Client: The target is a bacterial DUF5667 domain-containing protein.

Target sequence: MKKLLLLISFLALASSVRAEYVLPYPSFMPGNKLYRVTRIVDKLKNYWYFGSIAQAKYHLGLSDKYLVEAKTLFEYKQYLLAVDALGRSDDEFRKVPRNPAAAEKHIEVLTQLLSIVPDAFTWTPEKSEATRLPLKDLLEASIRLRQL

Starting binder sequence: KMKERRDLLKELKKIIDEEPMPEEMREKYNKMYDLLKKQVDLSEKGEGTEEGVKKFADEFDRLEDEVLKMASEEEYDKMFKKDEKPMIEILERL

Consultant: Every structure and binding outcome here is a prediction from a computed model, not a measurement.

Client: What does leucine 68 to asparagine do, in the binder's third helix?

Consultant: Predicted affinity increases greatly. Leu68 simply rests against Ser27 in a target loop, whereas Asn68 keeps that contact and adds a hydrogen bond. An amide probably suits this polar spot better than a hydrocarbon does. Binder Leu9 also gains contact with target Leu44. This mutant becomes the parent sequence.

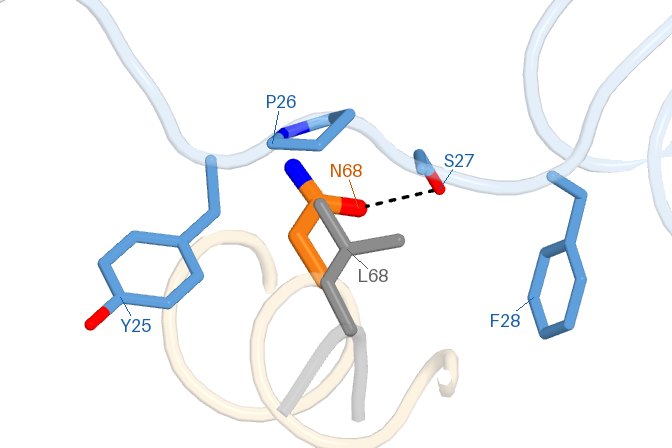
Leucine 68 to asparagine, with the old side chain gray, the new one orange, and target Tyr25, Pro26, Ser27 and Phe28 blue. Each close-up shows one of several predicted models, with close polar atoms joined by dashes; the discussion ignores those that don't recur across predictions.

Client: And arginine 5 to leucine, in the first helix?

Consultant: It ranks about the same, so the parent sequence stays. Arg5 lies against target Leu44 and Tyr47, while the shorter leucine reaches only Tyr47. Binder Leu9 also loses target Leu44, which suggests that contact matters little.

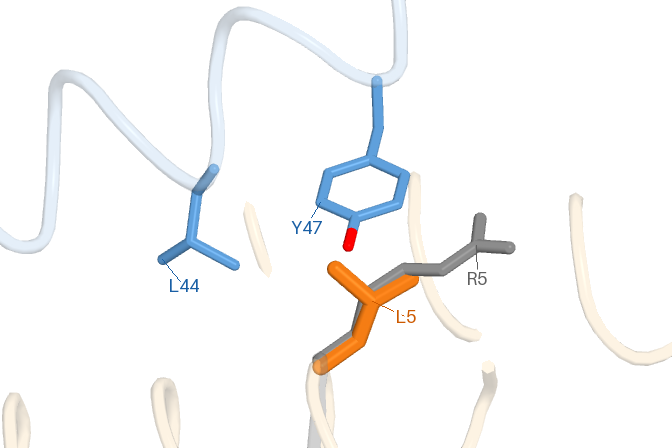
Arginine 5 to leucine, beside target Leu44 and Tyr47.

Client: What about glutamate 4 to aspartate in the first helix, together with isoleucine 88 to tyrosine in the fifth?

Consultant: Predicted affinity is essentially unchanged, and neither edit is kept. Glu4 hydrogen-bonds to target Tyr47, which Asp4 only grazes. Ile88 touches target Trp123, and the larger tyrosine adds Leu80 and Phe121. A loss and a gain may cancel, or both may be unimportant.

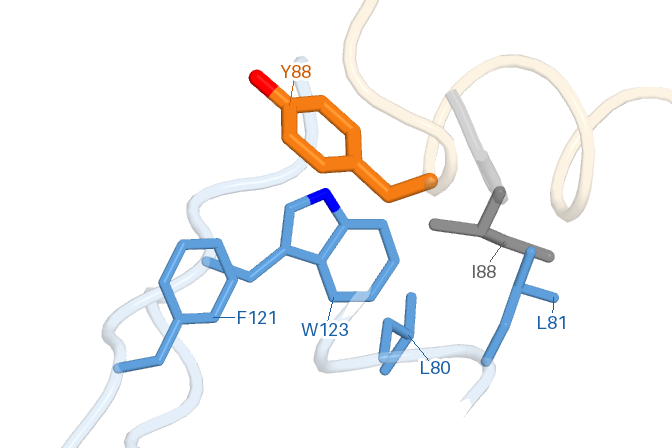
Isoleucine 88 to tyrosine, with target Leu80, Leu81, Phe121 and Trp123.

Client: How does glycine 48 to proline, in a loop, fare alongside methionine 87 to glutamine in the fifth helix?

Consultant: This mutant is a better predicted binder. Met87 touches target Gln78; Gln87 also meets Leu80 and Leu81 and hydrogen-bonds to the backbone of Tyr79, Leu80 and Leu81. An amide can both donate and accept hydrogen bonds, which plausibly suits exposed backbone. Binder position 48 has no lasting target contact either way, but proline could stiffen its loop, so neither edit can take sole credit. Both enter the parent sequence.

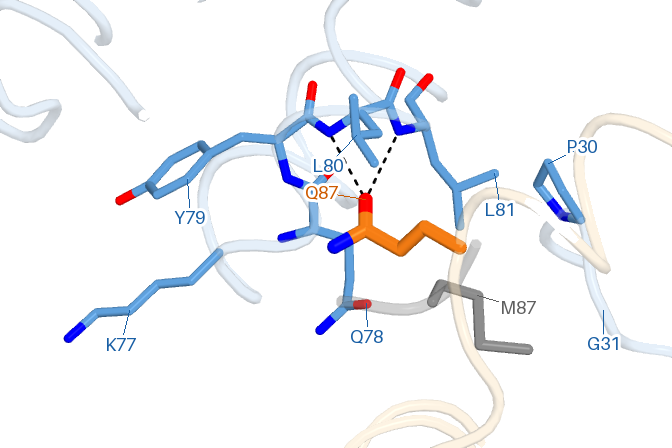
Methionine 87 to glutamine, with target residues including Gln78, Tyr79, Leu80 and Leu81.

Client: What happens with phenylalanine 60 to leucine, in the third helix?

Consultant: Predicted affinity is higher, and the edit is carried forward. Phe60 contacts target Val41, Lys45 and Trp48, while leucine keeps only Lys45. However, binder Met32 now reaches target Val41, and binder Val40 and Ser43 engage target Trp48, the serine through a hydrogen bond. The smaller side chain may let its neighbors settle, though other contacts are lost and the cause is uncertain.

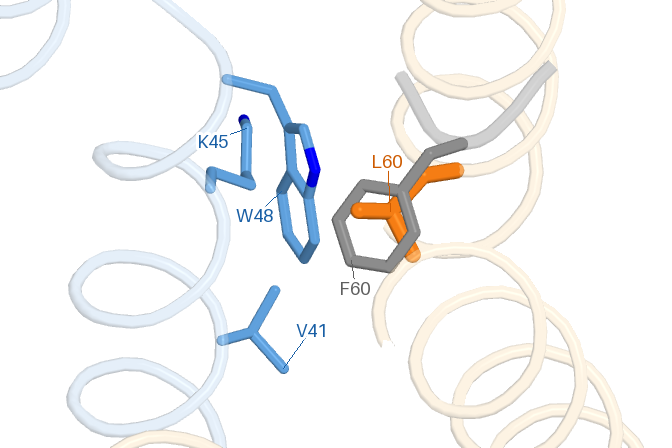
Phenylalanine 60 to leucine, near target Val41, Lys45 and Trp48.

Client: And glutamate 75 to valine, in the fourth helix?

Consultant: Predicted affinity decreases, so Glu75 stays. The glutamate only brushes target Asn32, and valine sits against target Phe28 instead. Farther away, binder Gln87 loses its hydrogen bonds to the backbone of target Tyr79 and Leu81, and binder Ile90 leaves target Pro30. Those losses may outweigh the new hydrophobic contact.

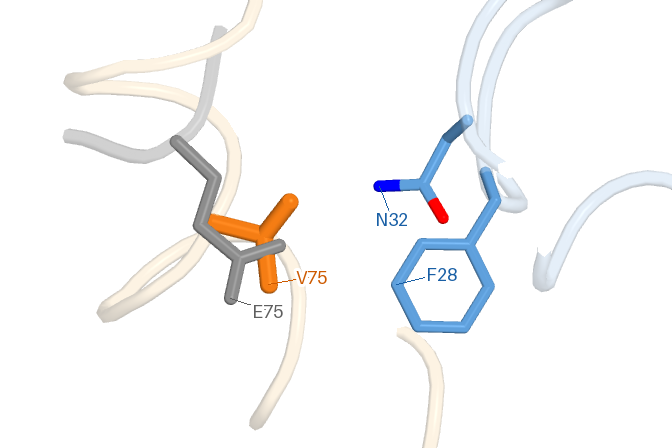
Glutamate 75 to valine, with target Phe28 and Asn32.

Client: What about glutamate 19 to lysine in a loop, plus glutamine 39 to valine in the second helix?

Consultant: This mutant is expected to be a weaker binder, and both edits are dropped. Glu19 touches target Lys33 and Leu34; Lys19 keeps only Leu34, perhaps because the lysines repel. Val39 contacts target Trp48 as Gln39 does, but binder Leu36 and Ala57 replace Val40 and Ser43 around that ring. Either edit could be responsible.

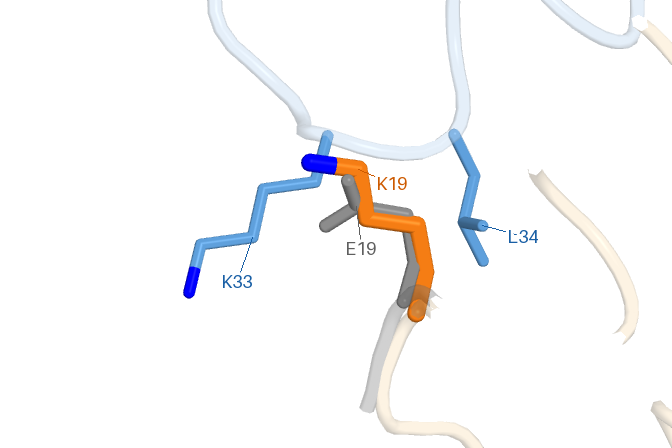
Glutamate 19 to lysine, beside target Lys33 and Leu34.

Client: How does aspartate 83 to glycine do, in the loop before the fifth helix?

Consultant: It ranks level with the parent sequence and is not adopted. Asp83 hardly reaches target Gln78 and glycine makes no persistent contact, so there seems little to lose.

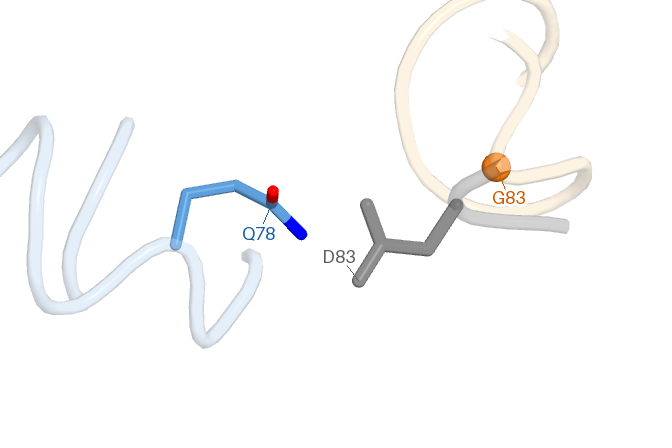
Aspartate 83 to glycine, near target Gln78.

Client: And leucine 91 to arginine, in the fifth helix?

Consultant: Predicted affinity holds steady, and Leu91 remains. The leucine lies against target Leu80, Leu81 and Asp84, whereas arginine finds no stable partner. Binder Gln87 shifts too, giving up target Leu81 for Phe121, Trp123 and a hydrogen bond to the Lys77 backbone. That rearrangement might compensate.

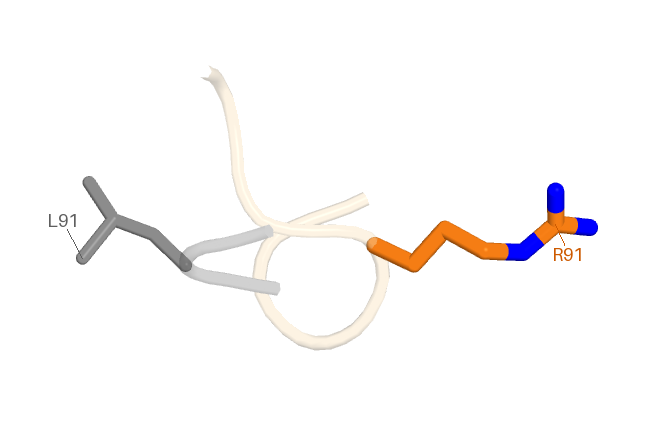
Leucine 91 to arginine, with the old binder overlaid on the new pose and no target residue near enough to draw.

Client: What does leucine 94 to glutamate do, at the binder's tail?

Consultant: The ranking hardly moves, so the parent sequence stands. Leucine's hydrophobic contacts with target Pro30 and Tyr35 give way to a hydrogen bond with the backbone of target Gly31, apparently an even exchange.

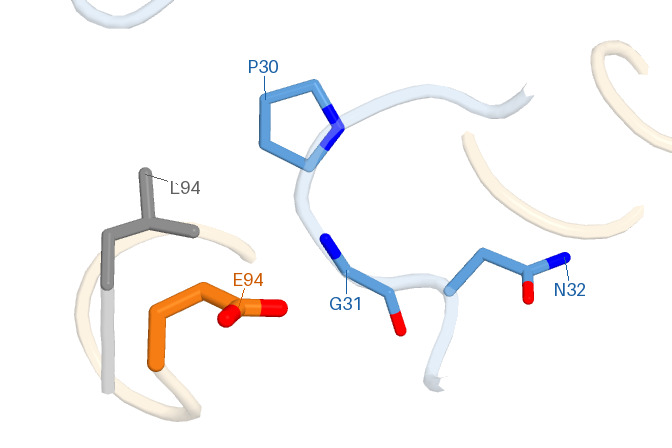
Leucine 94 to glutamate, near target Pro30, Gly31 and Asn32, with the old binder overlaid on the new pose.

Client: How about glutamate 4 to valine in the first helix, with phenylalanine 80 to histidine in the fourth?

Consultant: Predicted affinity is about the same, and neither edit is retained. Val4 gives up the hydrogen bond to target Tyr47. Phe80 nestles among target Met29, Leu73, Tyr76 and Gln78, while the more polar histidine holds none of them steadily. Contacts also shuffle around target Trp48, but they do not clearly explain why these losses are tolerated.

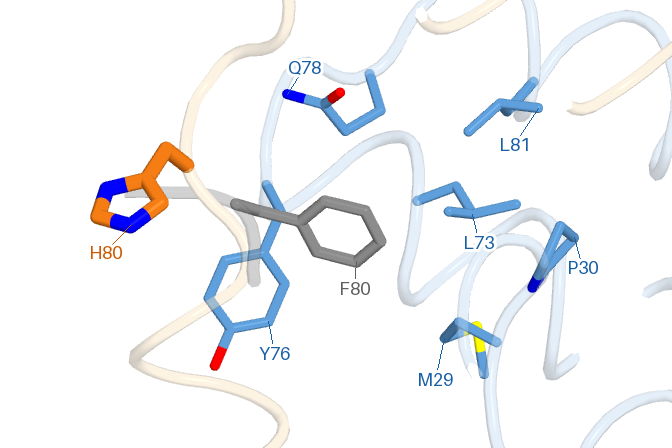
Phenylalanine 80 to histidine, with target residues including Met29, Leu73, Tyr76 and Gln78.

Client: And glutamate 27 to lysine, in the second helix?

Consultant: This mutant is a comparable predicted binder, so Glu27 stays. Neither side chain consistently meets the target, which probably explains why reversing the charge matters so little.

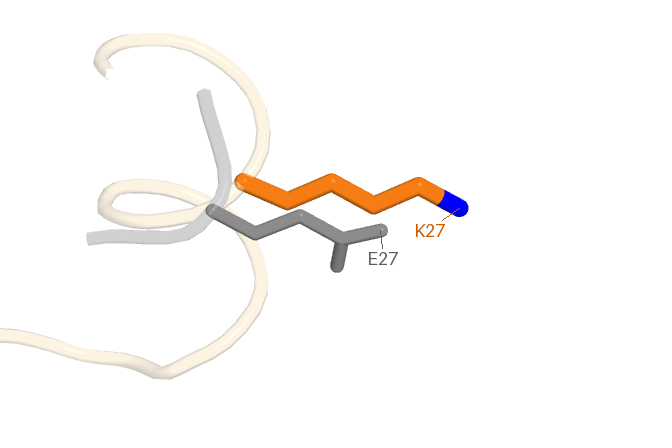
Glutamate 27 to lysine, with no target residue close enough to show.

Client: What happens at the tail with leucine 94 to valine?

Consultant: Predicted affinity shows no real change, and leucine is retained. The shorter valine loses target Pro30 and Tyr35 with nothing in return. Taken with the glutamate mutant, this suggests the tail contributes little, whichever contact it makes.

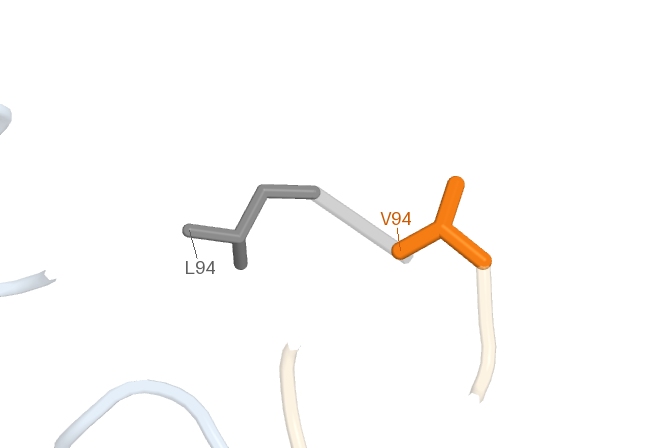
Leucine 94 to valine, with the old binder superimposed on the new pose and no target residue within drawing range.

Client: How does methionine 79 to phenylalanine fare, in the fourth helix?

Consultant: It ranks alongside the parent sequence and is set aside. Both side chains touch target Gly31 and Asn32, and the ring trades target Met29 for Pro30. Either hydrophobic shape seems able to cover this loop.

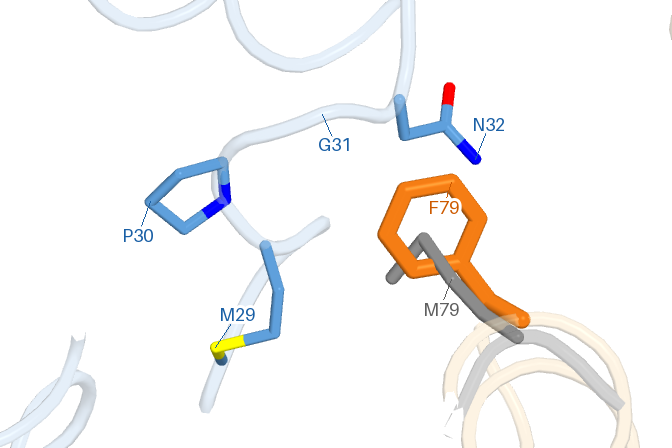
Methionine 79 to phenylalanine, beside target Met29, Pro30, Gly31 and Asn32.

Client: And valine 40 to isoleucine, in the second helix?

Consultant: Predicted affinity is similar, so Val40 remains. Each rests on target Trp48, and the extra carbon finds no new partner. Binder Leu9 and Met79 lose target Leu44 and Asn32, respectively, at no evident cost.

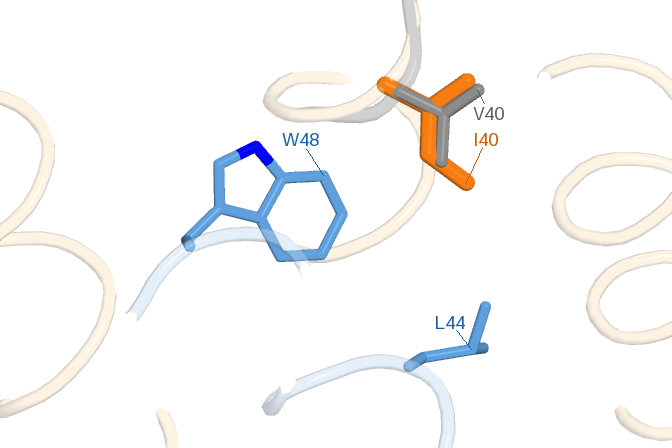
Valine 40 to isoleucine, near target Leu44 and Trp48.

Client: What about glutamate 4 to phenylalanine, in the first helix?

Consultant: This mutant is expected to bind about as well, and is not carried forward. The ring only skims target Tyr47, losing glutamate's hydrogen bond. The aspartate and valine mutants lose it too, so that bond looks dispensable.

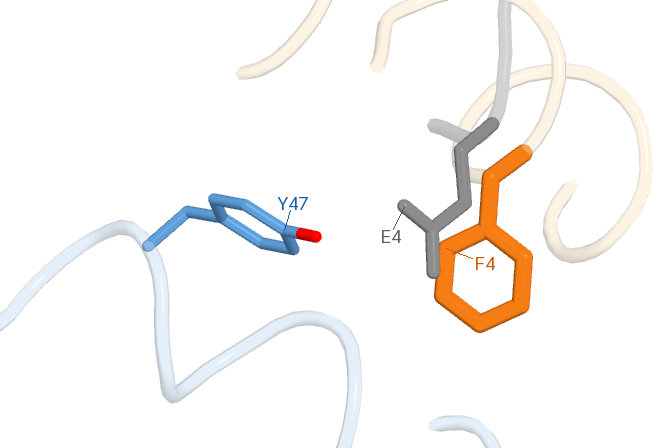
Glutamate 4 to phenylalanine, beside target Tyr47.

Client: And glutamate 64 to aspartate, in the third helix?

Consultant: Predicted affinity stays roughly level, so Glu64 is kept. The glutamate forms salt bridges with target Lys45 and Lys65. The shorter aspartate keeps only Lys65, and both sit near the like charge of target Asp42. A new hydrogen bond from binder Asp61 to target Tyr49 may offset the loss.

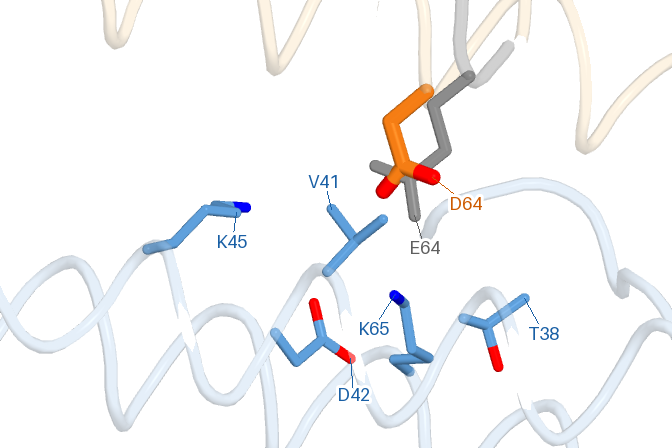
Glutamate 64 to aspartate, with target residues including Asp42, Lys45 and Lys65.

Client: Which design ranks highest overall?

Consultant: The one combining leucine 68 to asparagine, glycine 48 to proline, methionine 87 to glutamine and phenylalanine 60 to leucine. Its predicted affinity is far higher than the starting binder's, and its interface is modelled with confidence.

Its sequence: KMKERRDLLKELKKIIDEEPMPEEMREKYNKMYDLLKKQVDLSEKGEPTEEGVKKFADELDRLEDEVNKMASEEEYDKMFKKDEKPQIEILERL

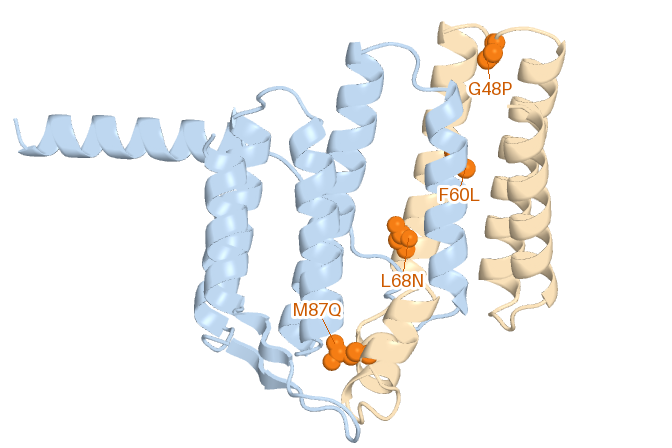
The whole final complex, with the target pale blue, the binder pale orange and the side chains that differ from the start as orange spheres.

Client: So what does this target want from a binder?

Consultant: The predictions favor amides where the target offers hydrogen-bonding partners. The clearest case is binder Asn68 against target Ser27. Binder Gln87 against the target backbone from Tyr79 to Leu81 fits the same idea, although its benefit is seen only together with Pro48.

Along the target's helical face, they favor hydrophobic side chains: binder Leu8, Leu12, Ile15, Met32 and Leu36 cover target Val37, Ile40, Val41 and Leu44, while binder Val40, Val53 and Phe56 surround target Trp48. Binder Glu11, Asp61 and Glu64 supply acids for target Arg36, Lys45 and Lys65. Most of these positions are never varied, so their roles rest on the modelled structure alone. More bulk is not automatically useful, since leucine ranks above phenylalanine at binder position 60, and larger side chains at 40 and 79 add nothing.

Binder positions 4, 27, 83, 91 and 94 tolerate the replacements tried. The predictions argue for avoiding valine at 75, the pairing of lysine at 19 with valine at 39, and above all leucine in place of the hydrogen-bonding asparagine at 68.